A binder for this site on the Smr/MutS family protein from Ruminococcus has to cover a chemically mixed surface. Charged and aromatic side chains lie side by side across a helix, a strand and the adjoining loops, and any polar group that gives up its water needs a partner in return. A 94-residue helical minibinder was varied against this surface, each variant being compared with the best design so far, called the parent. All structures and outcomes described here were computed, and none was tested by experiment.

Target sequence: MSSGIIEIDLKGMRTEEAKEAIDQQLSRMSGSDYRLRVFHGLDKGINIRDMIYDEYTYGQHPRIIRVEHGWNGGITELVLKDY

Starting binder: MKEEAKKLKEKMIRFIPFLENELKRKVKKYGGNPKLSPLFKELLEVINSLKEYAKNFDPDEASEESNKKIEKKLKSGRSKGLKILDKIMEIIQQ

Predicted complex (target, then binder):
């Protein structure tokens, strides 16, 4: 699959584990990958969503240019490139 | 105490442009949908409330009380803003 969008399912993880999983996934993404789609869910996943806005917005991570709201509230997008 | 206050203000300042960009994109793409106009207005109100709070918050004069208040303001603004975005997406997907 070479869509440039990588998906990661973090539902049920603790916030600290979720952050490490995101960082590991980002380190594996190639120069052609432009978006990491994070599935965290709405109920228990709100803590992961809050962590994403604390840790990955504007200037907090060298690979991330912005965070976007996903297709629904259980999904958050990390944008690496913008074309 | 001042270090914690600076971090909390920075979190709020970074969250504001996230909401602004989401609002701008939704209005550009869906601004003709009358079901969304009240939600766009509500989101703008959240954005403006956070901006005014951040403008008036001085981390160099931080106290334990003021740090708790900005943290609470950030959490409530985030919850409101993201819930409004959830409602917008639900309507768009109909």
């Amino acid at each position: 699959m070479s869509s440039g969008i990588i998906e990661i399912d973090l539902k049920g993880m603790r916030t600290e584990e979720a952050k490490e999983a995101i960082d590991q996934q980002l380190s594996r993404m190639s120069g052609s990958d432009y978006r990491l789609r994070v599935f965290h869910g709405l109920d228990k996943g709100i803590n992961i969503r809050d962590m994403i806005y604390d840790e990955y917005t504007y200037g907090q991570h060298p690979r991330i240019i912005r965070v976007e709201h996903g297709w629904n509230g259980g999904i958050t997008e990390l944008v690496l490139k913008d074309y | 105490m001042k270090e914690e206050a600076k971090k909390l203000k920075e979190k709020m300042i970074r969250f504001i442009p996230f909401l602004e960009n989401e609002l701008k994109r939704k209005v550009k793409k869906y601004g003709g949908n009358p079901k969304l106009s009240p939600l766009f207005k509500e989101l703008l109100e959240v954005i403006n409330s956070l901006k005014e709070y951040a403008k008036n918050f001085d981390p160099d004069e931080a106290s334990e009380e003021s740090n708790k208040k900005i943290e609470k303001k950030l959490k409530s603004g985030r919850s409101k803003g993201l819930k409004i975005l959830d409602k917008i997406m639900e309507i768009i997907q109909q």

The starting binder met the target with helices 1 and 3. Residues below belong to the binder unless identified as the target's.

## Variant 1: positions 78, 82 and 89

Arg78→Gln + Leu82→Glu + Met89→Leu gave a far looser predicted binder than the parent. In helix 3, Arg78 had formed salt bridges with target Asp50 and Asp54, Leu82 had rested against target Arg49 and Tyr53, and Met89 against target Trp71. No reliable complex emerged. Removing a positive charge and adding a negative one near those aspartates may have been costly, but the swaps could not be separated.

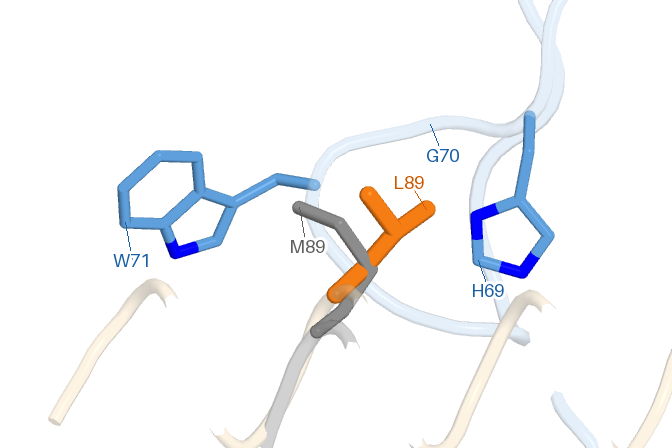
Met89→Leu, laid onto the parent's pose near target His69, Gly70 and Trp71, with the old side chain gray, the new one orange and target residues blue. These views use one predicted model apiece and draw its polar contacts as dashes; only those that persist from model to model count as bonds in the text.

## Variant 2: positions 11, 25 and 86

The predicted change in binding for Lys11→Arg + Arg25→Glu + Asp86→Tyr was a decrease. Lys11 had paired with target Asp54 and Arg25 with target Glu68, while Asp86 had hydrogen-bonded to target His69. The variant's placement was uncertain. Glu25 could have repelled target Glu68, or the bulky Tyr86 could have fitted poorly.

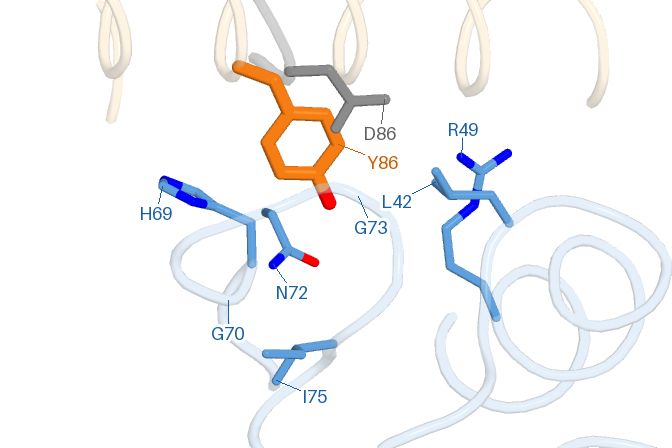
Asp86→Tyr, with target Arg49, His69 and Gly73 among the surrounding residues.

## Variant 3: positions 13 and 14

Set against the parent, Ile13→Leu + Arg14→Gly ranked higher for predicted binding. Position 13 made no lasting contact with either side chain. Arg14, in helix 1, had hydrogen-bonded to target Gln60 and the backbone of target Asp54, and had lain against target Thr57 and Tyr58. Gly14 only grazed the latter pair, and Lys11 lost its salt bridge. These losses did not explain the gain, which could have come from either swap. Both were carried forward.

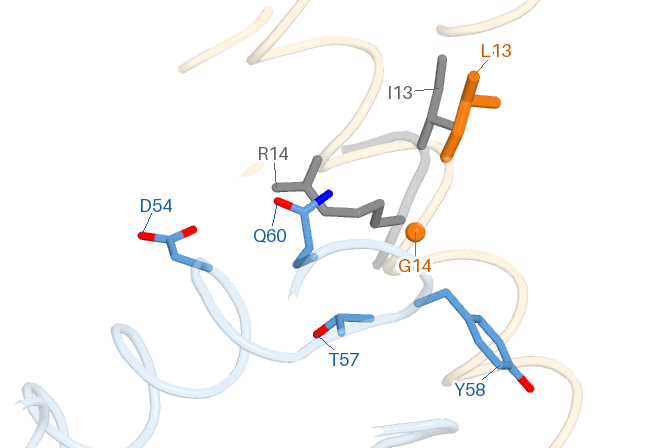
Arg14→Gly and Ile13→Leu, shown with target Asp54, Thr57, Tyr58 and Gln60.

## Variant 4: positions 11 and 22

When Lys11→Arg + Glu22→Tyr was applied, predicted binding fell sharply. Lys11 now only brushed target Asp54, whereas Glu22, further along helix 1, lay against target His69 and hydrogen-bonded to its backbone. The variant could not be placed with confidence. A tyrosine ring would struggle to reproduce a carboxylate's bond to a backbone amide, although this pair alone could not assign the loss.

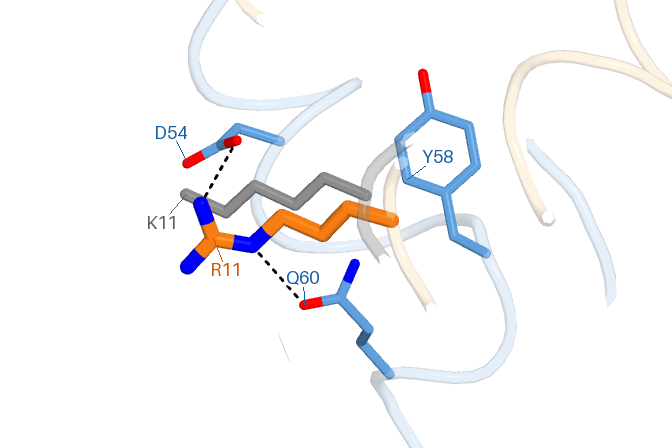
Lys11→Arg near target Asp54, Tyr58 and Gln60.

## Variant 5: position 11

Predicted binding under Lys11→Arg alone was improved. Where lysine had scarcely reached target Asp54, arginine lay against it and formed salt bridges with both it and target Glu55. Its longer reach and broad guanidinium group probably suited these neighbouring acids. Arg25 also lost its unfavourable proximity to target Arg66. Arg11 was kept, and the result implicated Tyr22 in the previous variant's loss.

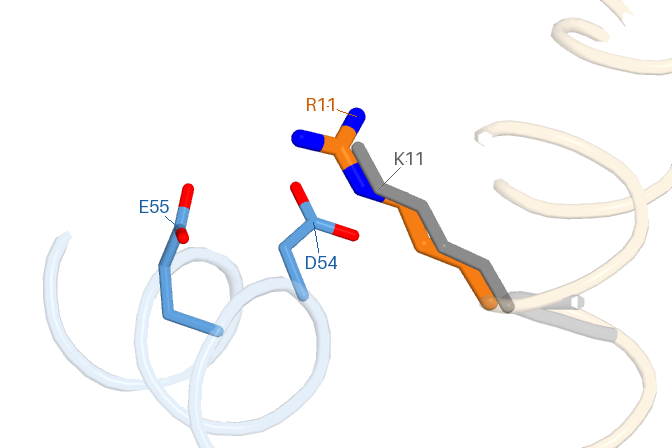
Lys11→Arg beside target Asp54 and Glu55.

## Variant 6: position 85

The predicted affinity conferred by Leu85→Val trailed far behind the parent's. Both side chains packed against target His69 from helix 3, so the contacts did not account for so large a drop. Valine is shorter, branches nearer the backbone and favours helices less, so it may have covered the ring less well or unsettled the helix.

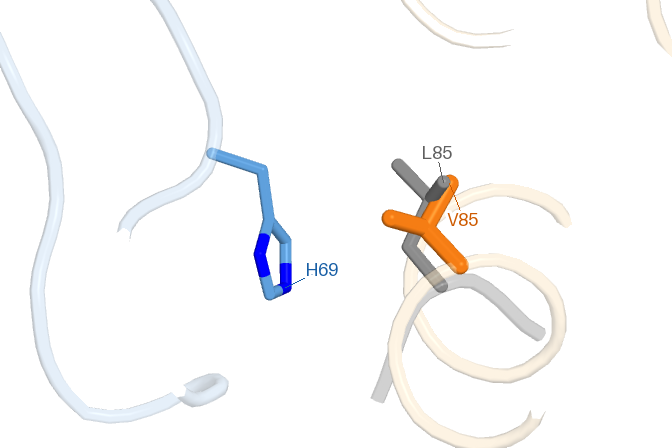
Leu85→Val next to target His69.

## Variant 7: positions 11 and 82

Arg11→Met + Leu82→Ala produced a looser modelled binder than the parent. Met11 still touched target Asp54 but could form no salt bridges. Ala82 lost leucine's contact with target Tyr53 and only skimmed target Arg49 and His69. Asp86 also traded a salt bridge it had acquired with target Arg49 for a hydrogen bond to the backbone of target Gly73. Lost charge, lost packing or both could have been responsible.

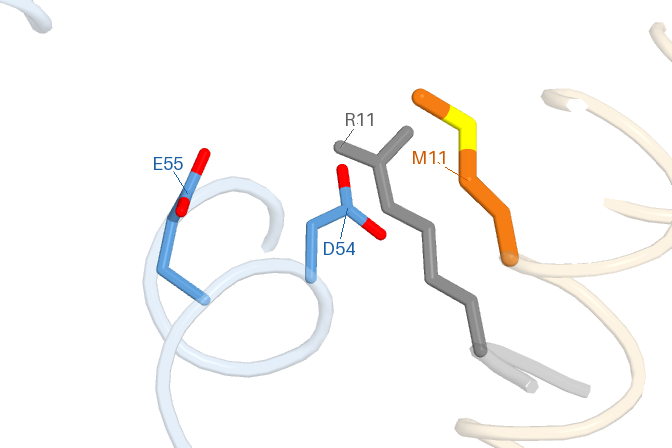
Arg11→Met beside target Asp54 and Glu55.

## Variant 8: positions 13, 18 and 85

For Leu13→Met + Phe18→Leu + Leu85→Met, the computed change in binding was a large decrease. Position 13 stayed clear of the target, and Met85 still met target His69. Phe18, in helix 1, had spanned target Tyr53, Val67, Glu68 and His69, whereas Leu18 reached only Tyr53 and Val67. Losing the broad aromatic face was a plausible cause, though position 85 had already proved sensitive without any change of contact partner.

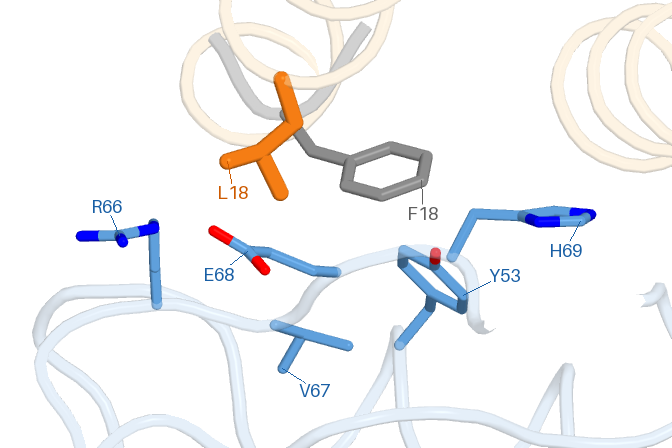
Phe18→Leu among target Tyr53, Val67, Glu68 and His69.

## Variant 9: positions 13, 22 and 89

Compared with the parent, Leu13→Tyr + Glu22→Arg + Met89→Tyr ranked far lower for predicted binding. No dependable pose was found. Arginine cannot accept a backbone hydrogen bond as Glu22 presumably did from target His69, and tyrosine is stiffer and wider than the methionine that had lain on target Trp71. Neither these swaps nor the one at the non-contacting position 13 could be singled out.

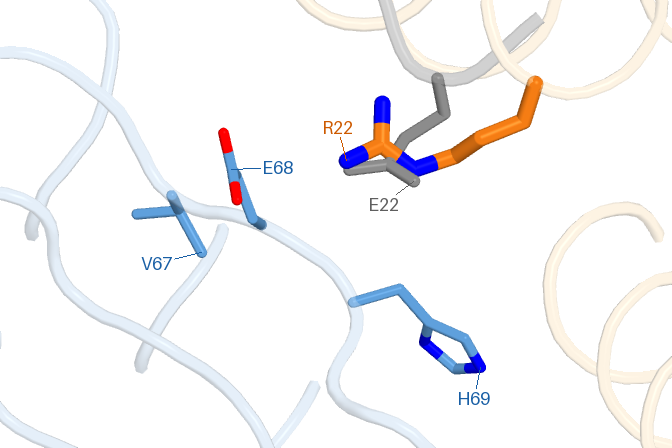
Glu22→Arg near target Val67, Glu68 and His69.

## Variant 10: positions 11 and 18

With Arg11→His + Phe18→Asn applied, predicted binding dropped steeply. The complex was too uncertain to show new contacts. Histidine, shorter and mostly neutral, was unlikely to maintain arginine's salt bridges to target Asp54 and Glu55. Asparagine put a small polar group where a ring had covered target Tyr53 and Val67, so either swap could have done harm.

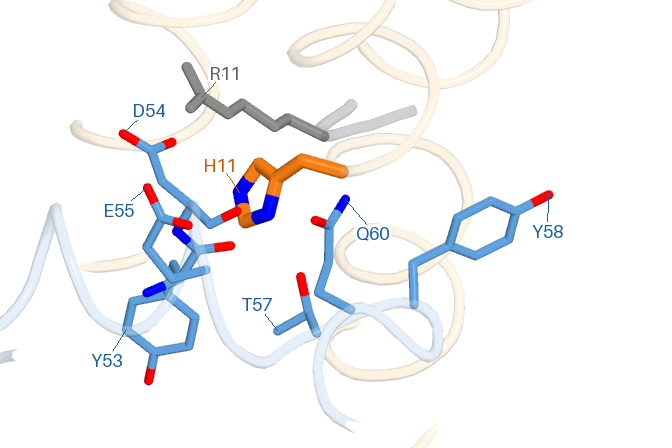
Arg11→His, laid onto the parent's pose near target Asp54, Glu55 and Tyr58.

## Variant 11: position 93

Modelled binding to the target was impaired by Gln93→Arg. At the end of helix 3, both residues lay against target Trp71 and hydrogen-bonded to its backbone. The visible difference lay elsewhere, in the loss of the salt bridge between Asp86 and target Arg49. Arginine may have shifted the helix, but the local contacts offered no explanation.

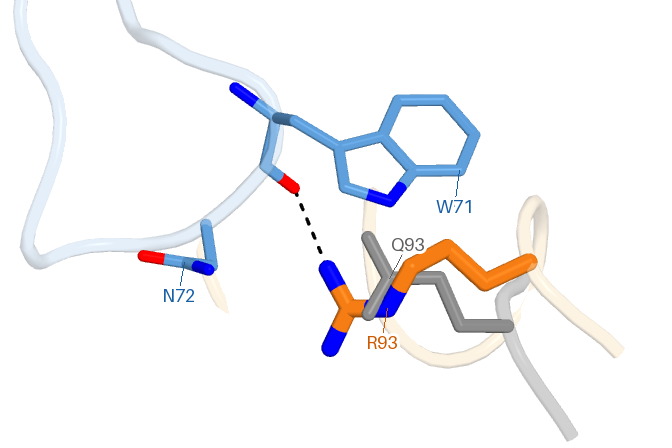
Gln93→Arg beside target Trp71 and Asn72.

## Variant 12: positions 14 and 78

The affinity expected from Gly14→Ser + Arg78→Leu fell well short of the parent's. Gly14 had lightly touched target Thr57 and Tyr58, while Arg78 had lain against target Tyr53 and paired with target Asp50 and Asp54. As in the first variant, which also removed Arg78, no credible pose remained. This suggested that the acidic patch needed a positive partner here, although Ser14 could have contributed.

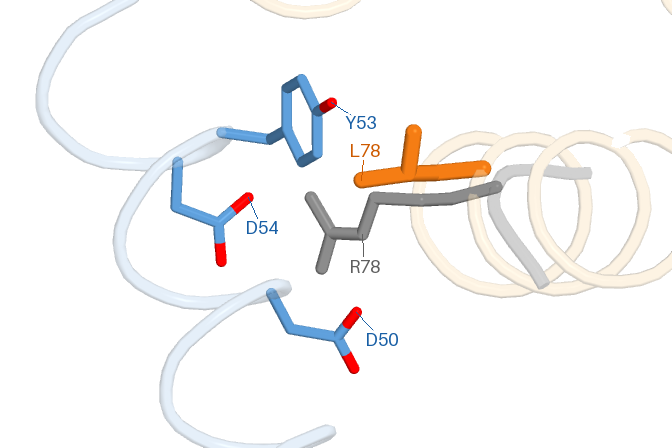
Arg78→Leu near target Asp50, Tyr53 and Asp54.

## Variant 13: position 82

Leu82→Asp yielded a binder predicted to be about as tight as the parent. Aspartate kept leucine's packing on target Arg49 and Tyr53, adding a salt bridge to the former and a hydrogen bond to the latter. However, it placed a negative charge near target Asp50, Arg78 lost its hold on that residue, and Arg11 parted from target Glu55. Gains and losses apparently cancelled, and the swap was not retained.

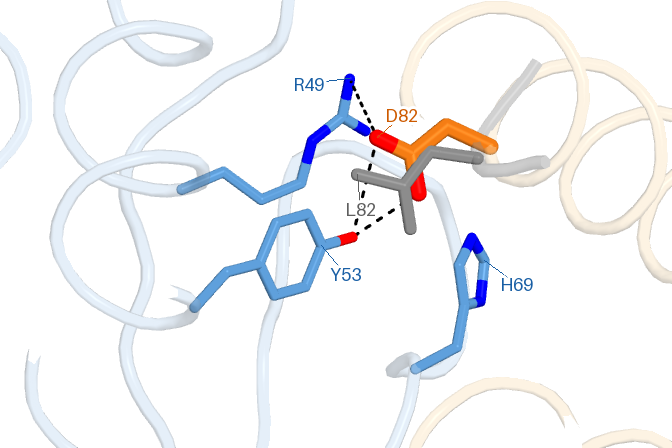
Leu82→Asp among target Arg49, Tyr53 and His69.

## Variant 14: position 86

The change computed for Asp86→Ser was a decrease in binding. Serine preserved the hydrogen bond to target His69 but not the salt bridge with target Arg49. Phe18 and Glu22 also stopped packing against that histidine, and Arg25 came close to target Arg66. The carboxylate may therefore have helped seat both helices in a way that a short hydroxyl could not.

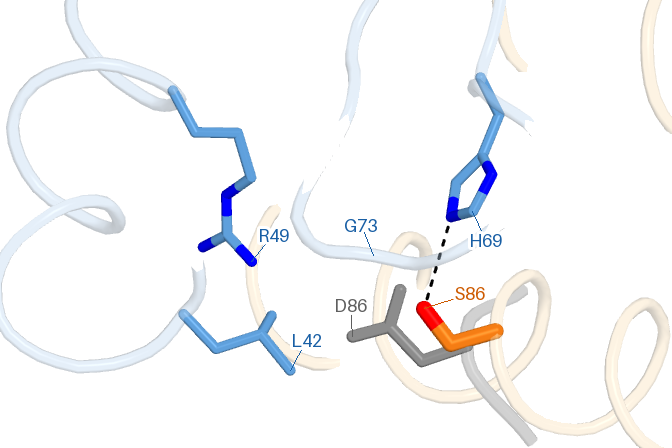
Asp86→Ser near target Arg49, His69 and Gly73.

## Variant 15: positions 10, 24 and 82

Benchmarked against the parent, Glu10→Met + Lys24→Ser + Leu82→Asn ranked higher for predicted binding. In helix 1, Glu10 had only brushed target Gln60, and Met10, Lys24 and Ser24 made no persistent contact. Asn82 still lay against target Arg49 and replaced leucine's packing on target Tyr53 with a hydrogen bond.

Asp86 gained a bond to the backbone of target Gly73, while salt bridges to target Glu55, Asp50 and Arg49 were lost from Arg11, Arg78 and Asp86, respectively. Arg25 again neared target Arg66. All three swaps were carried forward.

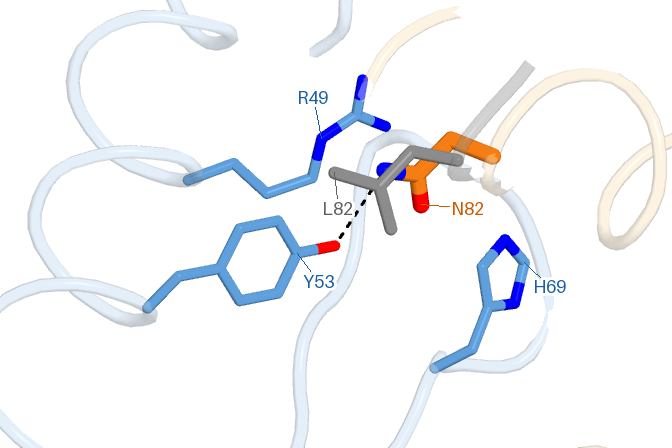
Leu82→Asn among target Arg49, Tyr53 and His69.

## Variant 16: position 82

When Asn82→Leu was applied alone, predicted binding went down. The reversion restored packing on target Tyr53 and the salt bridges just lost, but gave up the hydrogen bonds to target Tyr53 and Gly73. Asn82 thus had a benefit of its own, and more salt bridges did not guarantee a better design. Its neutral amide probably supplied the hydrogen bond seen with aspartate without repelling target Asp50.

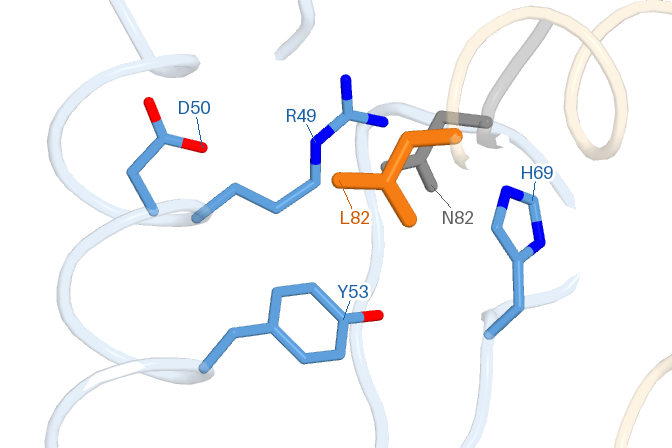
Asn82→Leu with target Arg49, Asp50, Tyr53 and His69.

## Variant 17: positions 22, 86 and 93

Predicted binding under Glu22→Lys + Asp86→Glu + Gln93→Arg was severely impaired. The original residues had hydrogen-bonded along the target segment from His69 to Gly73, and the variant had no well-defined pose. Lys22 reversed the charge beside target His69, Glu86 lengthened a hydrogen-bonding side chain, and Arg93 had already been unfavourable alone. Their shares of the loss were unresolved.

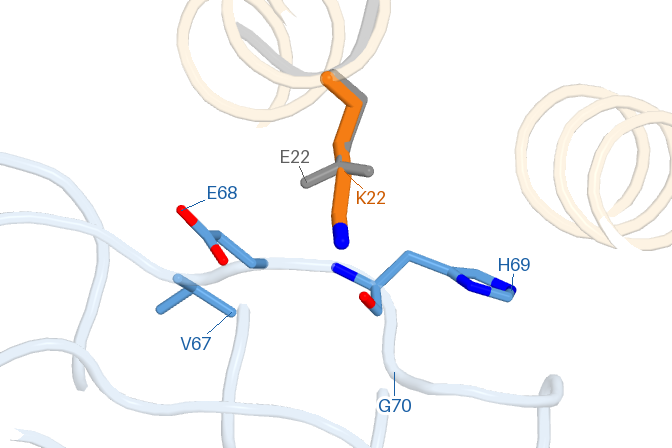
Glu22→Lys, laid onto the parent's pose near target Glu68, His69 and Gly70.

## Variant 18: position 22

The modelled affinity conferred by Glu22→Val lay far below the parent's. Glutamate had packed against target Glu68 and His69 and hydrogen-bonded to the histidine's backbone, whereas valine hardly reached His69. Phe18 lost contact with that histidine, and Arg25 no longer packed on target Glu68, pairing with target Asp82 instead. Glu22 therefore appeared to anchor helix 1 to the strand, consistent with the large losses in variants carrying tyrosine, arginine or lysine here.

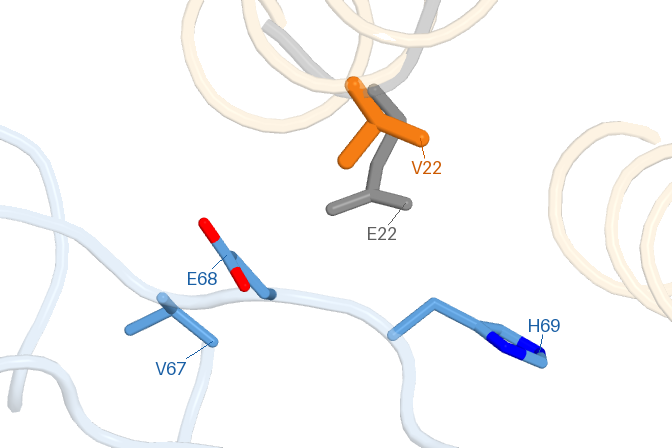
Glu22→Val near target Val67, Glu68 and His69.

## What the target wants from a binder

The best design was variant 15, which carried Glu10→Met + Lys11→Arg + Ile13→Leu + Arg14→Gly + Lys24→Ser + Leu82→Asn. Its interface was modelled with confidence, and its predicted binding far exceeded that of the starting design.

Final binder: MKEEAKKLKMRMLGFIPFLENELSRKVKKYGGNPKLSPLFKELLEVINSLKEYAKNFDPDEASEESNKKIEKKLKSGRSKGNKILDKIMEIIQQ

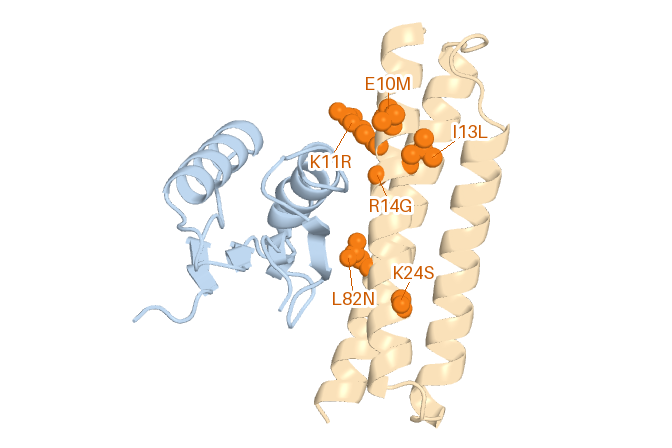
The whole final complex, with the target pale blue, the binder pale orange and the side chains that differ from the start as orange spheres.

Along the target's helix, the predictions favoured arginine at position 11 facing target Asp54, and a small neutral amide at position 82 hydrogen-bonding to target Tyr53. Around target His69 and Trp71, they favoured Glu22 for its backbone hydrogen bond, Leu85 for packing, Asp86 over serine and Gln93 over arginine. Each of these preferences rested on a single swap.

Combined swaps gave weaker support for a positive charge at 78, an aromatic ring at 18, Met89 on target Trp71 and Arg25 opposite target Glu68. Phe15 and Pro17 packed on target Tyr53 and Tyr58 but were never varied, and the arginine at 14 proved dispensable.

The predictions argued most strongly against replacing Glu22 or shortening Leu85 to valine. They also gave no reason to pursue salt bridges for their own sake, since an acid at 82 gained one while facing target Asp50 and brought no net predicted benefit.